# Fitting an Antibody to the Helix and Strand Surface of an Acetyltransferase

A protein surface that mixes hydrocarbon with charge poses a double problem: a binder has to cover the nonpolar side chains without stripping water from polar groups that it cannot pair. The site considered here, on the [ribosomal protein bS18]-alanine N-acetyltransferase of Bacillota, was of this kind. A helix presented isoleucine, methionine and leucine between a serine and an arginine, while a neighbouring strand offered an aspartate, a leucine and a tyrosine.

The target sequence was: MNGRPWRYSDLPAIAALEKECFSDPWNHRALAESFLSGHFYGSLLEEDNAVVAYGGVSVFGEDAEVQLIGVSEMYRRCGRGGRVLEDLLAIAGEKGARRVFLEVRVSNSPAIMLYLRHGFDGLYARSRYYADGEDAVVMMKELV

The starting antibody Fv had these heavy (VH) and light (VL) chains: VH: QVQLQESGPGLVKPSQTLSLTCSFSGFSLSTRSMAVGWIRQPSGKGLEWLAYIRWNDEKFYNPSLKSRLTISKDTSKNQVSLKITSVTAADTAVYFCARSGPLAIQYWGQGTLVTVSS VL: DIQMTQSTSSLSASVGDRVTITCRASQRIHFFLAWYQQKPGKAVKLLIYYAELLASGVPSRFSGSGSGTDYTLTISSLQQEDFATYFCQQNLSYPLTFGQGTKLEIK

The predicted pose of the binder on its target:
Amino acid sequence: MNGRPWRYSDLPAIAALEKECFSDPWNHRALAESFLSGHFYGSLLEEDNAVVAYGGVSVFGEDAEVQLIGVSEMYRRCGRGGRVLEDLLAIAGEKGARRVFLEVRVSNSPAIMLYLRHGFDGLYARSRYYADGEDAVVMMKELV
Amino acid sequence: QVQLQESGPGLVKPSQTLSLTCSFSGFSLSTRSMAVGWIRQPSGKGLEWLAYIRWNDEKFYNPSLKSRLTISKDTSKNQVSLKITSVTAADTAVYFCARSGPLAIQYWGQGTLVTVSS
Amino acid sequence: DIQMTQSTSSLSASVGDRVTITCRASQRIHFFLAWYQQKPGKAVKLLIYYAELLASGVPSRFSGSGSGTDYTLTISSLQQEDFATYFCQQNLSYPLTFGQGTKLEIK
Repeated sequence: MNGRPWRYSDLPAIAALEKECFSDPWNHRALAESFLSGHFYGSLLEEDNAVVAYGGVSVFGEDAEVQLIGVSEMYRRCGRGGRVLEDLLAIAGEKGARRVFLEVRVSNSPAIMLYLRHGFDGLYARSRYYADGEDAVVMMKELV
Repeated sequence: QVQLQESGPGLVKPSQTLSLTCSFSGFSLSTRSMAVGWIRQPSGKGLEWLAYIRWNDEKFYNPSLKSRLTISKDTSKNQVSLKITSVTAADTAVYFCARSGPLAIQYWGQGTLVTVSS
Repeated sequence: DIQMTQSTSSLSASVGDRVTITCRASQRIHFFLAWYQQKPGKAVKLLIYYAELLASGVPSRFSGSGSGTDYTLTISSLQQEDFATYFCQQNLSYPLTFGQGTKLEIK
């Protein structure tokens, strides 16, 4: 099962999964603005014609930022998040990035472990970064 | 390879200010990076975190000593300095410089002993 | 502040033994736990980060485990070079705090 790029027609399904996965989801408008920006690249996995995992990366010169990764609850702990992350890292490298950054909630141990297993490391924390006052860890992976 | 090296006075009299400098190589504090900071260990005792400073000059201090501590950096020289005012015998310790991320203190210097004695 | 407790201050073991050192946090720390090794005259060395991940260059006989408030460092087959003092440390919140240390002595 390989990922494929987002299409504009995928955005409603991705928005629905965002609401399932996160307390502060990207809405359809934010997804559309990113999709149309020219610097954002989305990948997703499908099972039985339904999106089960998705993610997006923005690339600016040698720096890339993983903006989101989500996996449908039914398919969690099956490697789908890792597969999407691998796709995003490959895209970032193809677009010339040498460093990939992301932010993650300090309480999100499964996501932090996923990123650590894919060669990310923590750089610093951002105090009260999220709307509910939770801190973020900023993580980075060097490519090549 | 990351290296950190402490320098300090060795001996300081009570009530004076203790000044420490960490010189480091293999990384820079000029862009987003892990922090550099200070940990100390009195003889035969545990480790106590003192302070760290980030690339953007954001500073964090142990609240139990905060009024006596000043951390600063000179990014062009790859140096971080710590001052501790009004020292007493309780400040006698080995002082370590370290590079610290949010998941671990990844690299430590060898440490420098500072003795506070009259 | 988050207090870190290592209830055993020292223990003795023989080469080849399996050794377990425990660490308790005063509140949940979400895997933000590191283990360090300190030998006399040497720099402090990171062994384990994020509770269970091996730092670069650390032998595979070292492992970390735990969750919530209770964390463990295990040495599966003790070697001569492993006599040292071992510290746990939480990275979740300031001030950063250490356990008191456990001195491992080789019989």

All structures and binding outcomes were computational predictions, and none came from measurement. Residues are numbered sequentially along each chain, rather than by an antibody convention, and binder residues are marked heavy or light.

In the starting model, the heavy chain's complementarity-determining regions (CDRs) lay mainly over the strand, with heavy P102 against target G122, L123 and Y124. The light chain covered the helix and an adjacent loop. Each round altered the incumbent, the best design up to that point, and was judged against it.

## Round 1: Heavy G101L

With heavy G101L in CDR-H3, the binder was predicted to hold the target far less firmly, and the starting design remained the incumbent. The glycine had only grazed target G122 and L123. Leucine added bulk and restricted the backbone next to heavy P102, which may have disturbed the loop in this background. The variant could not be placed reliably on the target, however, so its contacts offered no explanation.

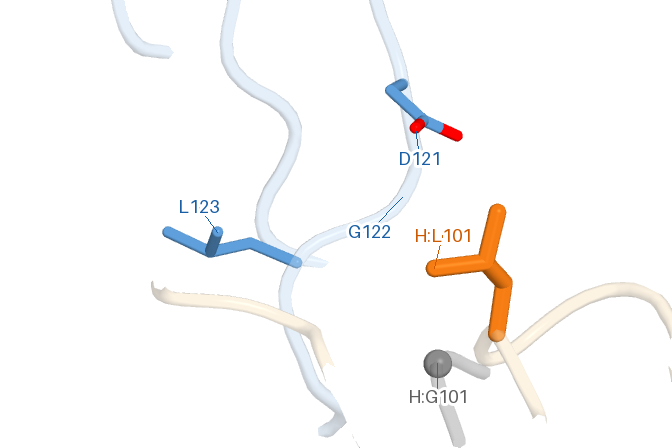
Heavy G101L is shown beside target D121, G122 and L123, with the old side chain in gray, the new one in orange and target residues in blue. In every panel, a dashed line is a polar contact in that particular model; the text goes by what most predictions agree on, which may be fewer bonds.

## Round 2: Light Y50N

For light Y50N in CDR-L2, predicted affinity went sharply down, and the substitution was discarded. The tyrosine had hydrogen-bonded to target S109 while resting against I112, M113 and L116 on the helix. With asparagine, no dependable binding arrangement emerged. A short amide can form hydrogen bonds, but it probably could not replace the ring's broad nonpolar face.

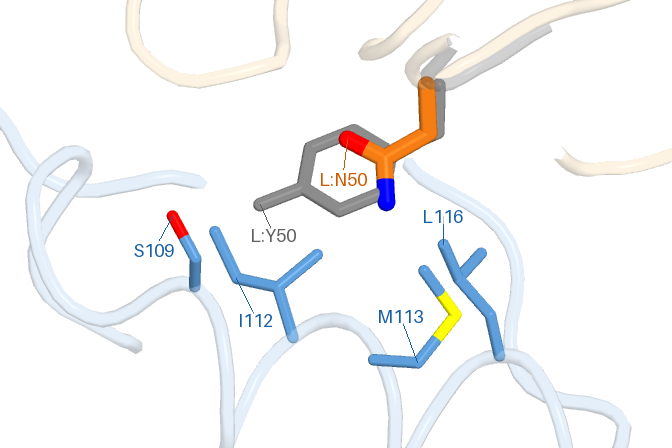
Light Y50N is shown with target S109, I112, M113 and L116, the variant superimposed on the earlier design's pose.

## Round 3: Heavy S33R

The heavy S33R substitution in CDR-H1 was predicted to compromise affinity severely, and the incumbent stood. Serine had made only glancing contact with target L123 and Y124, and the arginine variant's position on the target was uncertain. A long, charged side chain may have been hard to accommodate so near these largely nonpolar residues.

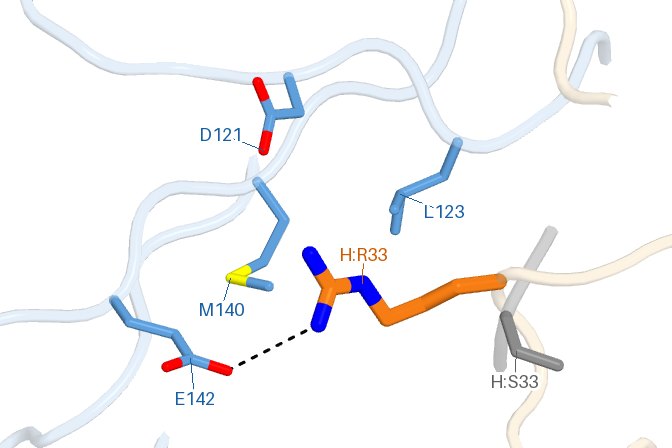
Heavy S33R is shown with target D121, L123, M140 and E142.

## Round 4: Heavy S33G

With heavy S33G, the binder was predicted to hold the target more firmly, and this variant became the incumbent. Glycine brushed target L123 and Y124 much as serine had. Elsewhere, heavy M34 lost its packing against target L123, and heavy Q106 lost its hydrogen bond to target D121. The contacts therefore did not explain the gain, although removing the side chain may have let the loop settle with less strain.

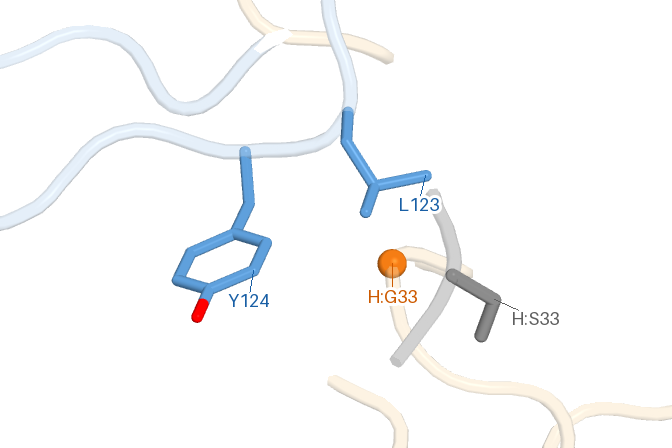
Heavy S33G is shown next to target L123 and Y124.

## Round 5: Heavy R54M and light F31Y

For heavy R54M in CDR-H2 combined with light F31Y in CDR-L1, computed affinity stayed about level, and neither was kept. Methionine gave up the arginine's hydrogen bond to the backbone of target A125 and found no lasting contact. The tyrosine preserved the phenylalanine's contact with target S109 and also reached M113. A loss and a gain may have cancelled, or both may have mattered little.

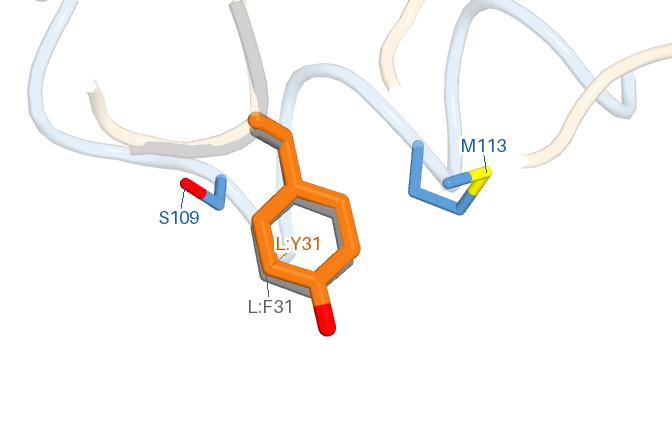
Light F31Y is shown with target S109 and M113.

## Round 6: Heavy G101K

The heavy G101K substitution was predicted to boost affinity, and it joined heavy S33G in the incumbent. The glycine had by then no persistent contact with the target, whereas lysine lightly touched D121, G122 and L123. Its positive charge may have complemented the aspartate, although no salt bridge appeared in this model.

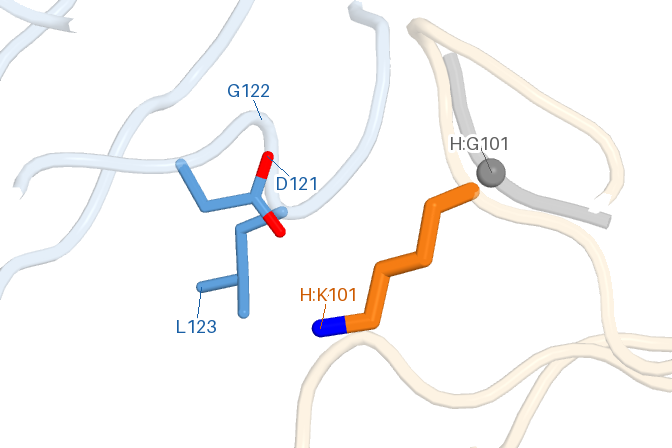
Heavy G101K is shown near target D121, G122 and L123.

## Round 7: Heavy K101L

With heavy K101L, the modelled binder held the target less firmly, so lysine stayed. Leucine still skimmed target D121 and G122 but no longer reached L123. Both leucine variants at this position had now lost, suggesting that a branched hydrocarbon suited the neighbourhood of the aspartate less well than a flexible chain ending in an amine.

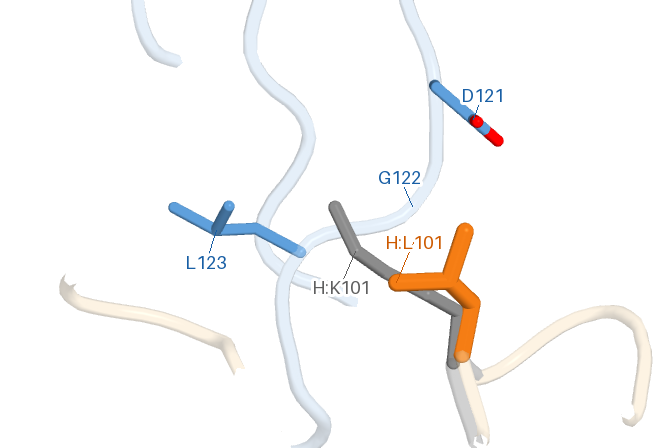
Heavy K101L is shown alongside target D121, G122 and L123.

## Round 8: Light F31L and L53F

For light F31L in CDR-L1 together with light L53F in CDR-L2, predicted affinity went up, and both entered the incumbent. Light L31 retained the contact with target S109 and added M113. Light F53 lay against target M113 and L116, as leucine had, and extended to R117. The unchanged light E52 also gained a salt bridge to that arginine.

Fuller coverage of the helix, with a charge pair at its edge, plausibly accounted for the improvement. Because the substitutions arrived together, neither could be credited alone.

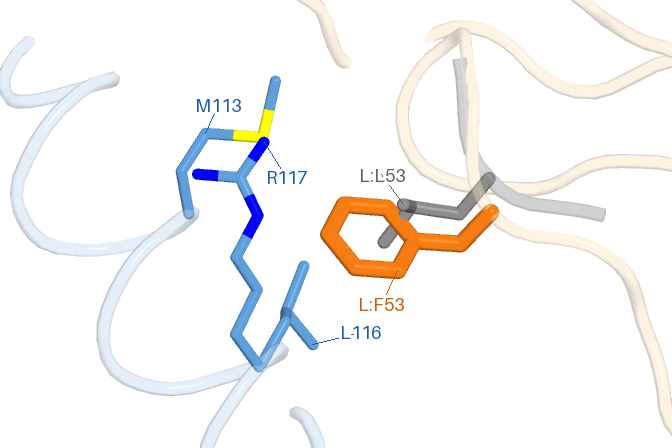
Light L53F is shown with target M113, L116 and R117.

## Round 9: Light Y50I

The light Y50I substitution was predicted to weaken affinity greatly and was rejected. Isoleucine kept the contact with target L116 but lost those with I112 and M113, along with the hydrogen bond to S109. Taken with round 2, this suggested that neither polarity nor hydrophobicity alone sufficed. Tyrosine supplied a wide ring and a hydroxyl in the same side chain.

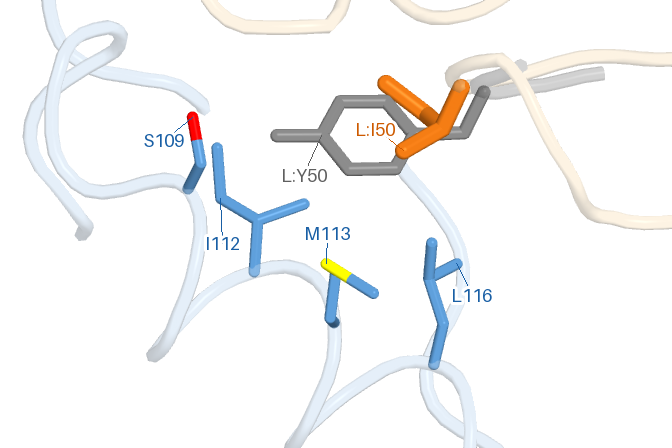
Light Y50I is shown beside target S109, I112, M113 and L116.

## Round 10: Heavy W55Y

With heavy W55Y in CDR-H2, the binder was expected to grip the target less firmly, and tryptophan was retained. In the incumbent its indole rested against target Y124, whereas the replacement tyrosine made only marginal contact. The smaller ring probably offered too little reach or surface to cover its partner.

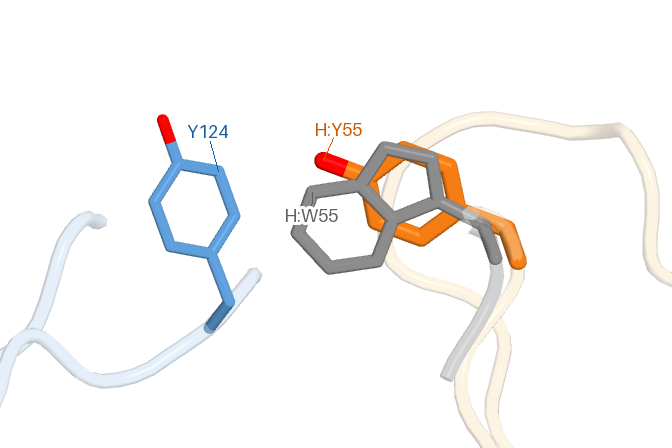
Heavy W55Y is shown with target Y124.

## Round 11: Heavy R54W and W55F

For heavy R54W paired with heavy W55F, computed affinity went down, leaving the incumbent in place. Heavy W54 lost the hydrogen bond to the target A125 backbone and merely brushed L123, while heavy F55 still lay against target Y124. Heavy K101 gained a salt bridge to target D121, but packing was lost between heavy R32 and target Y124 and between light L31 and target M113. The new charge pair apparently did not repay these scattered losses, which could not be assigned to either substitution alone.

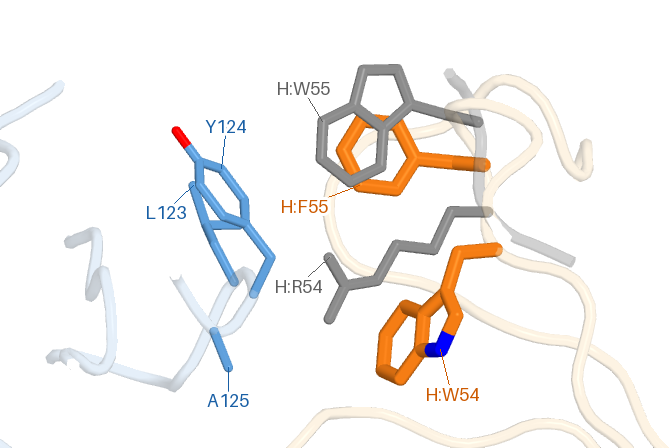
Heavy R54W and W55F are shown with target L123, Y124 and A125.

## Round 12: Heavy G33R and R54H

The heavy G33R and R54H substitutions together were predicted to compromise affinity, and both were dropped. Heavy R33 pressed against target Y124, which glycine had only grazed, while heavy H54 lost the bond to target A125 and made no stable contact. As in round 11, heavy K101 paired with target D121, while heavy R32 and light L31 lost their packing on target Y124 and M113, respectively. The new arginine may have displaced its neighbour, but both rounds also removed heavy R54, so the cause remained unresolved.

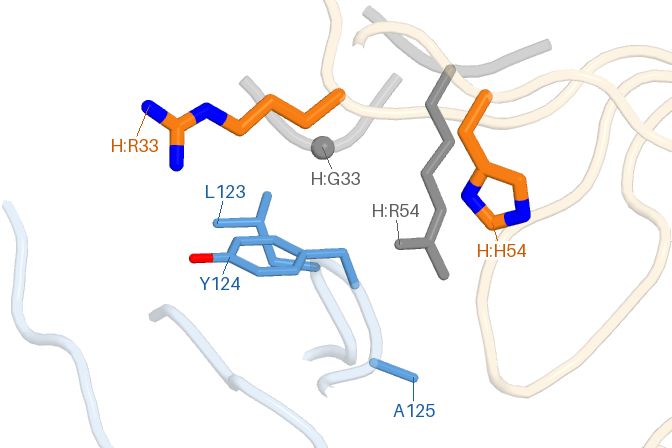
Heavy G33R and R54H are shown near target L123, Y124 and A125.

## Round 13: Light L31K

With light L31K, the binder was predicted to hold the target less tightly, and leucine stayed. Close packing against target S109 and M113 dwindled to a light touch, and the salt bridge from light E52 to target R117 disappeared. A charged amine was probably a poor neighbour for methionine, and it may also have disturbed the nearby charge pair.

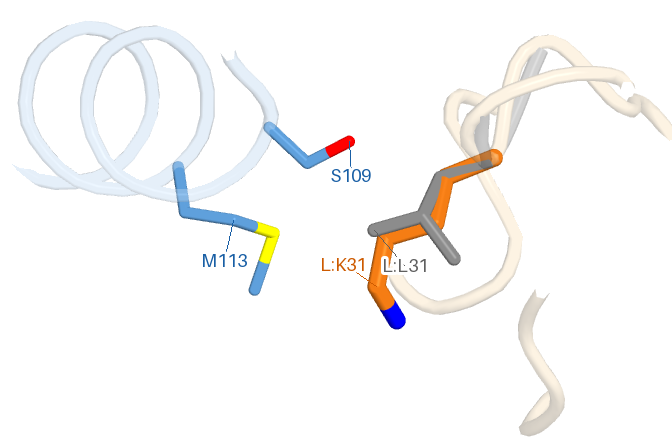
Light L31K is shown next to target S109 and M113.

## Round 14: Heavy Q106G

For heavy Q106G in CDR-H3, predicted affinity was essentially flat, and the incumbent was unchanged. The glutamine, which had lost its hydrogen bond in round 4, only skimmed target D121, and glycine made no sustained contact. This side chain seemed to contribute little by that stage.

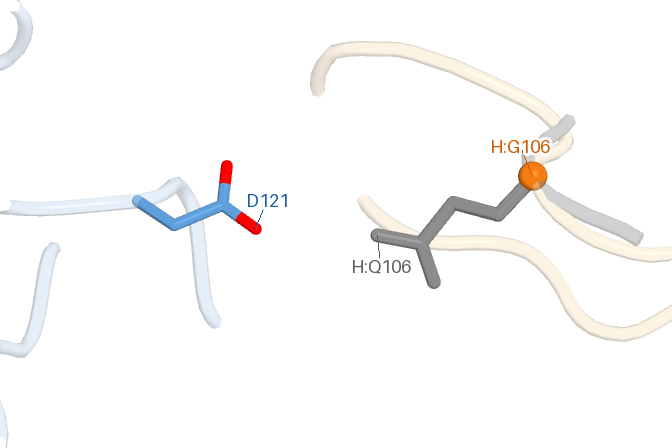
Heavy Q106G is shown with target D121.

## Round 15: Heavy G33D

The heavy G33D substitution was predicted to reduce affinity and was not adopted. Aspartate sat against target L123 more closely than glycine had, and heavy K101 gained a salt bridge to target D121, so the contacts alone did not explain the decline. One possible cost was the removal of water from a carboxylate beside leucine. Another was the loss of glycine's backbone freedom.

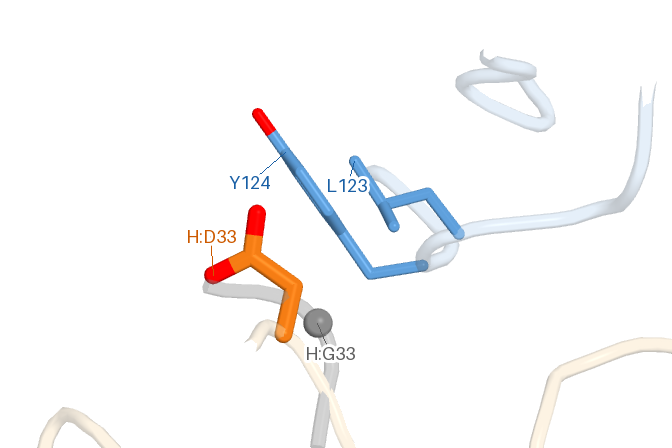
Heavy G33D is shown beside target L123 and Y124.

## Round 16: Heavy W55F

With heavy W55F alone, the modelled binder held the target less firmly, and the incumbent stood. Phenylalanine did not maintain the tryptophan's contact with target Y124, and heavy R54 lost its hydrogen bond to the target A125 backbone. The same ring had reached Y124 in round 11, so its placement seemed to depend on its neighbour. Nevertheless, every variant with a smaller ring here had fared worse, suggesting that the indole helped to seat this loop.

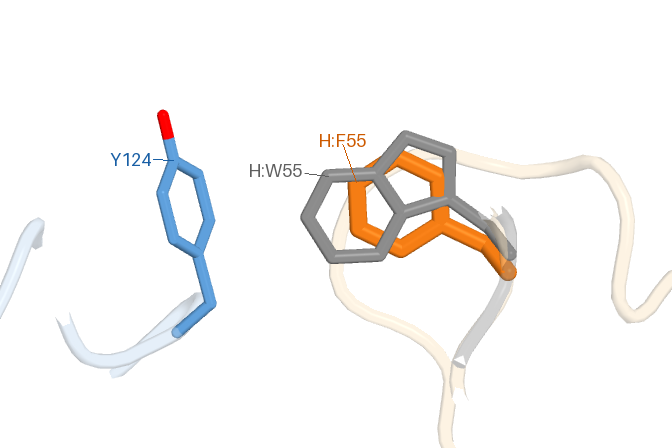
Heavy W55F is shown near target Y124.

## Round 17: Heavy G33S and light E52R

For heavy G33S combined with light E52R in CDR-L2, predicted affinity fell steeply, and neither was carried forward. The glutamate had lain against target M113 and paired with R117, whereas arginine found no stable partner. The binder shifted on the target, and heavy S33 hydrogen-bonded to target E65, where glycine had brushed L123 and Y124. Heavy R32 and W55 lost their packing against target Y124, and heavy R54 lost its bond to target A125.

Repulsion between light R52 and target R117 was a plausible cause. However, the serine also reversed the favourable substitution of round 4, and the two effects could not be separated.

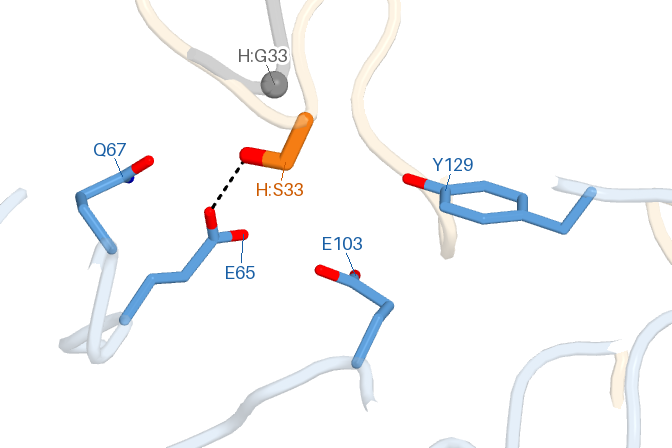
Heavy G33S is shown with target E65, Q67, E103 and Y129, the old binder superimposed on the new pose.

## The final design and the demands of the site

The best design was the incumbent established in round 8, carrying heavy S33G and G101K with light F31L and L53F. It was predicted to bind far better than the starting antibody, and its interface was modelled with confidence.

Its sequence was: VH: QVQLQESGPGLVKPSQTLSLTCSFSGFSLSTRGMAVGWIRQPSGKGLEWLAYIRWNDEKFYNPSLKSRLTISKDTSKNQVSLKITSVTAADTAVYFCARSKPLAIQYWGQGTLVTVSS VL: DIQMTQSTSSLSASVGDRVTITCRASQRIHLFLAWYQQKPGKAVKLLIYYAEFLASGVPSRFSGSGSGTDYTLTISSLQQEDFATYFCQQNLSYPLTFGQGTKLEIK

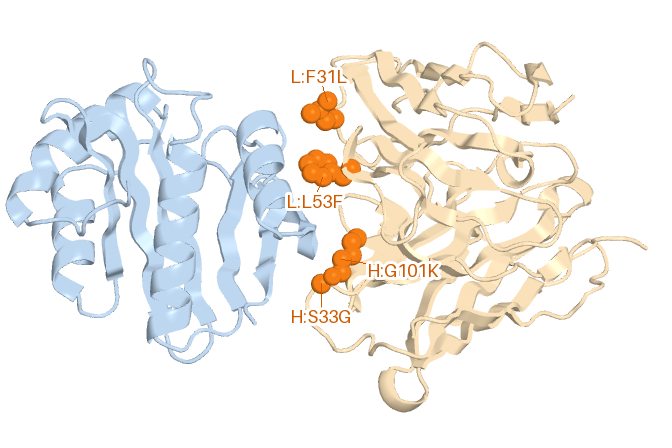
The whole final complex is shown with the target in pale blue, the binder in pale orange and the side chains that differ from the start as orange spheres.

On the helix, the predictions favoured broad nonpolar coverage with polar partners at its edges. Light Y50 was central, covering target I112, M113 and L116 while bonding to S109. Leucine at light 31 and phenylalanine at light 53 were favoured as a pair, alongside an acidic light 52 facing target R117. Light H30, F32 and L92 and heavy P102 and L103 also carried the interface, although alternatives were never tested.

Along the strand, the predictions favoured glycine at heavy 33, lysine at heavy 101 near target D121, and tryptophan at heavy 55, which shared target Y124 with heavy R32. Arginine at heavy 54 supplied a hydrogen bond to the target backbone, though one paired variant lost it without evident cost.

The changes to avoid, by these predictions, were a non-aromatic residue at light 50, a smaller ring at heavy 55, leucine at heavy 101, a polar or charged side chain at heavy 33, and positive charge at light 31 or, less certainly, light 52. An added salt bridge did not by itself signal better predicted binding, since the one between heavy K101 and target D121 appeared only in variants that lost to the incumbent.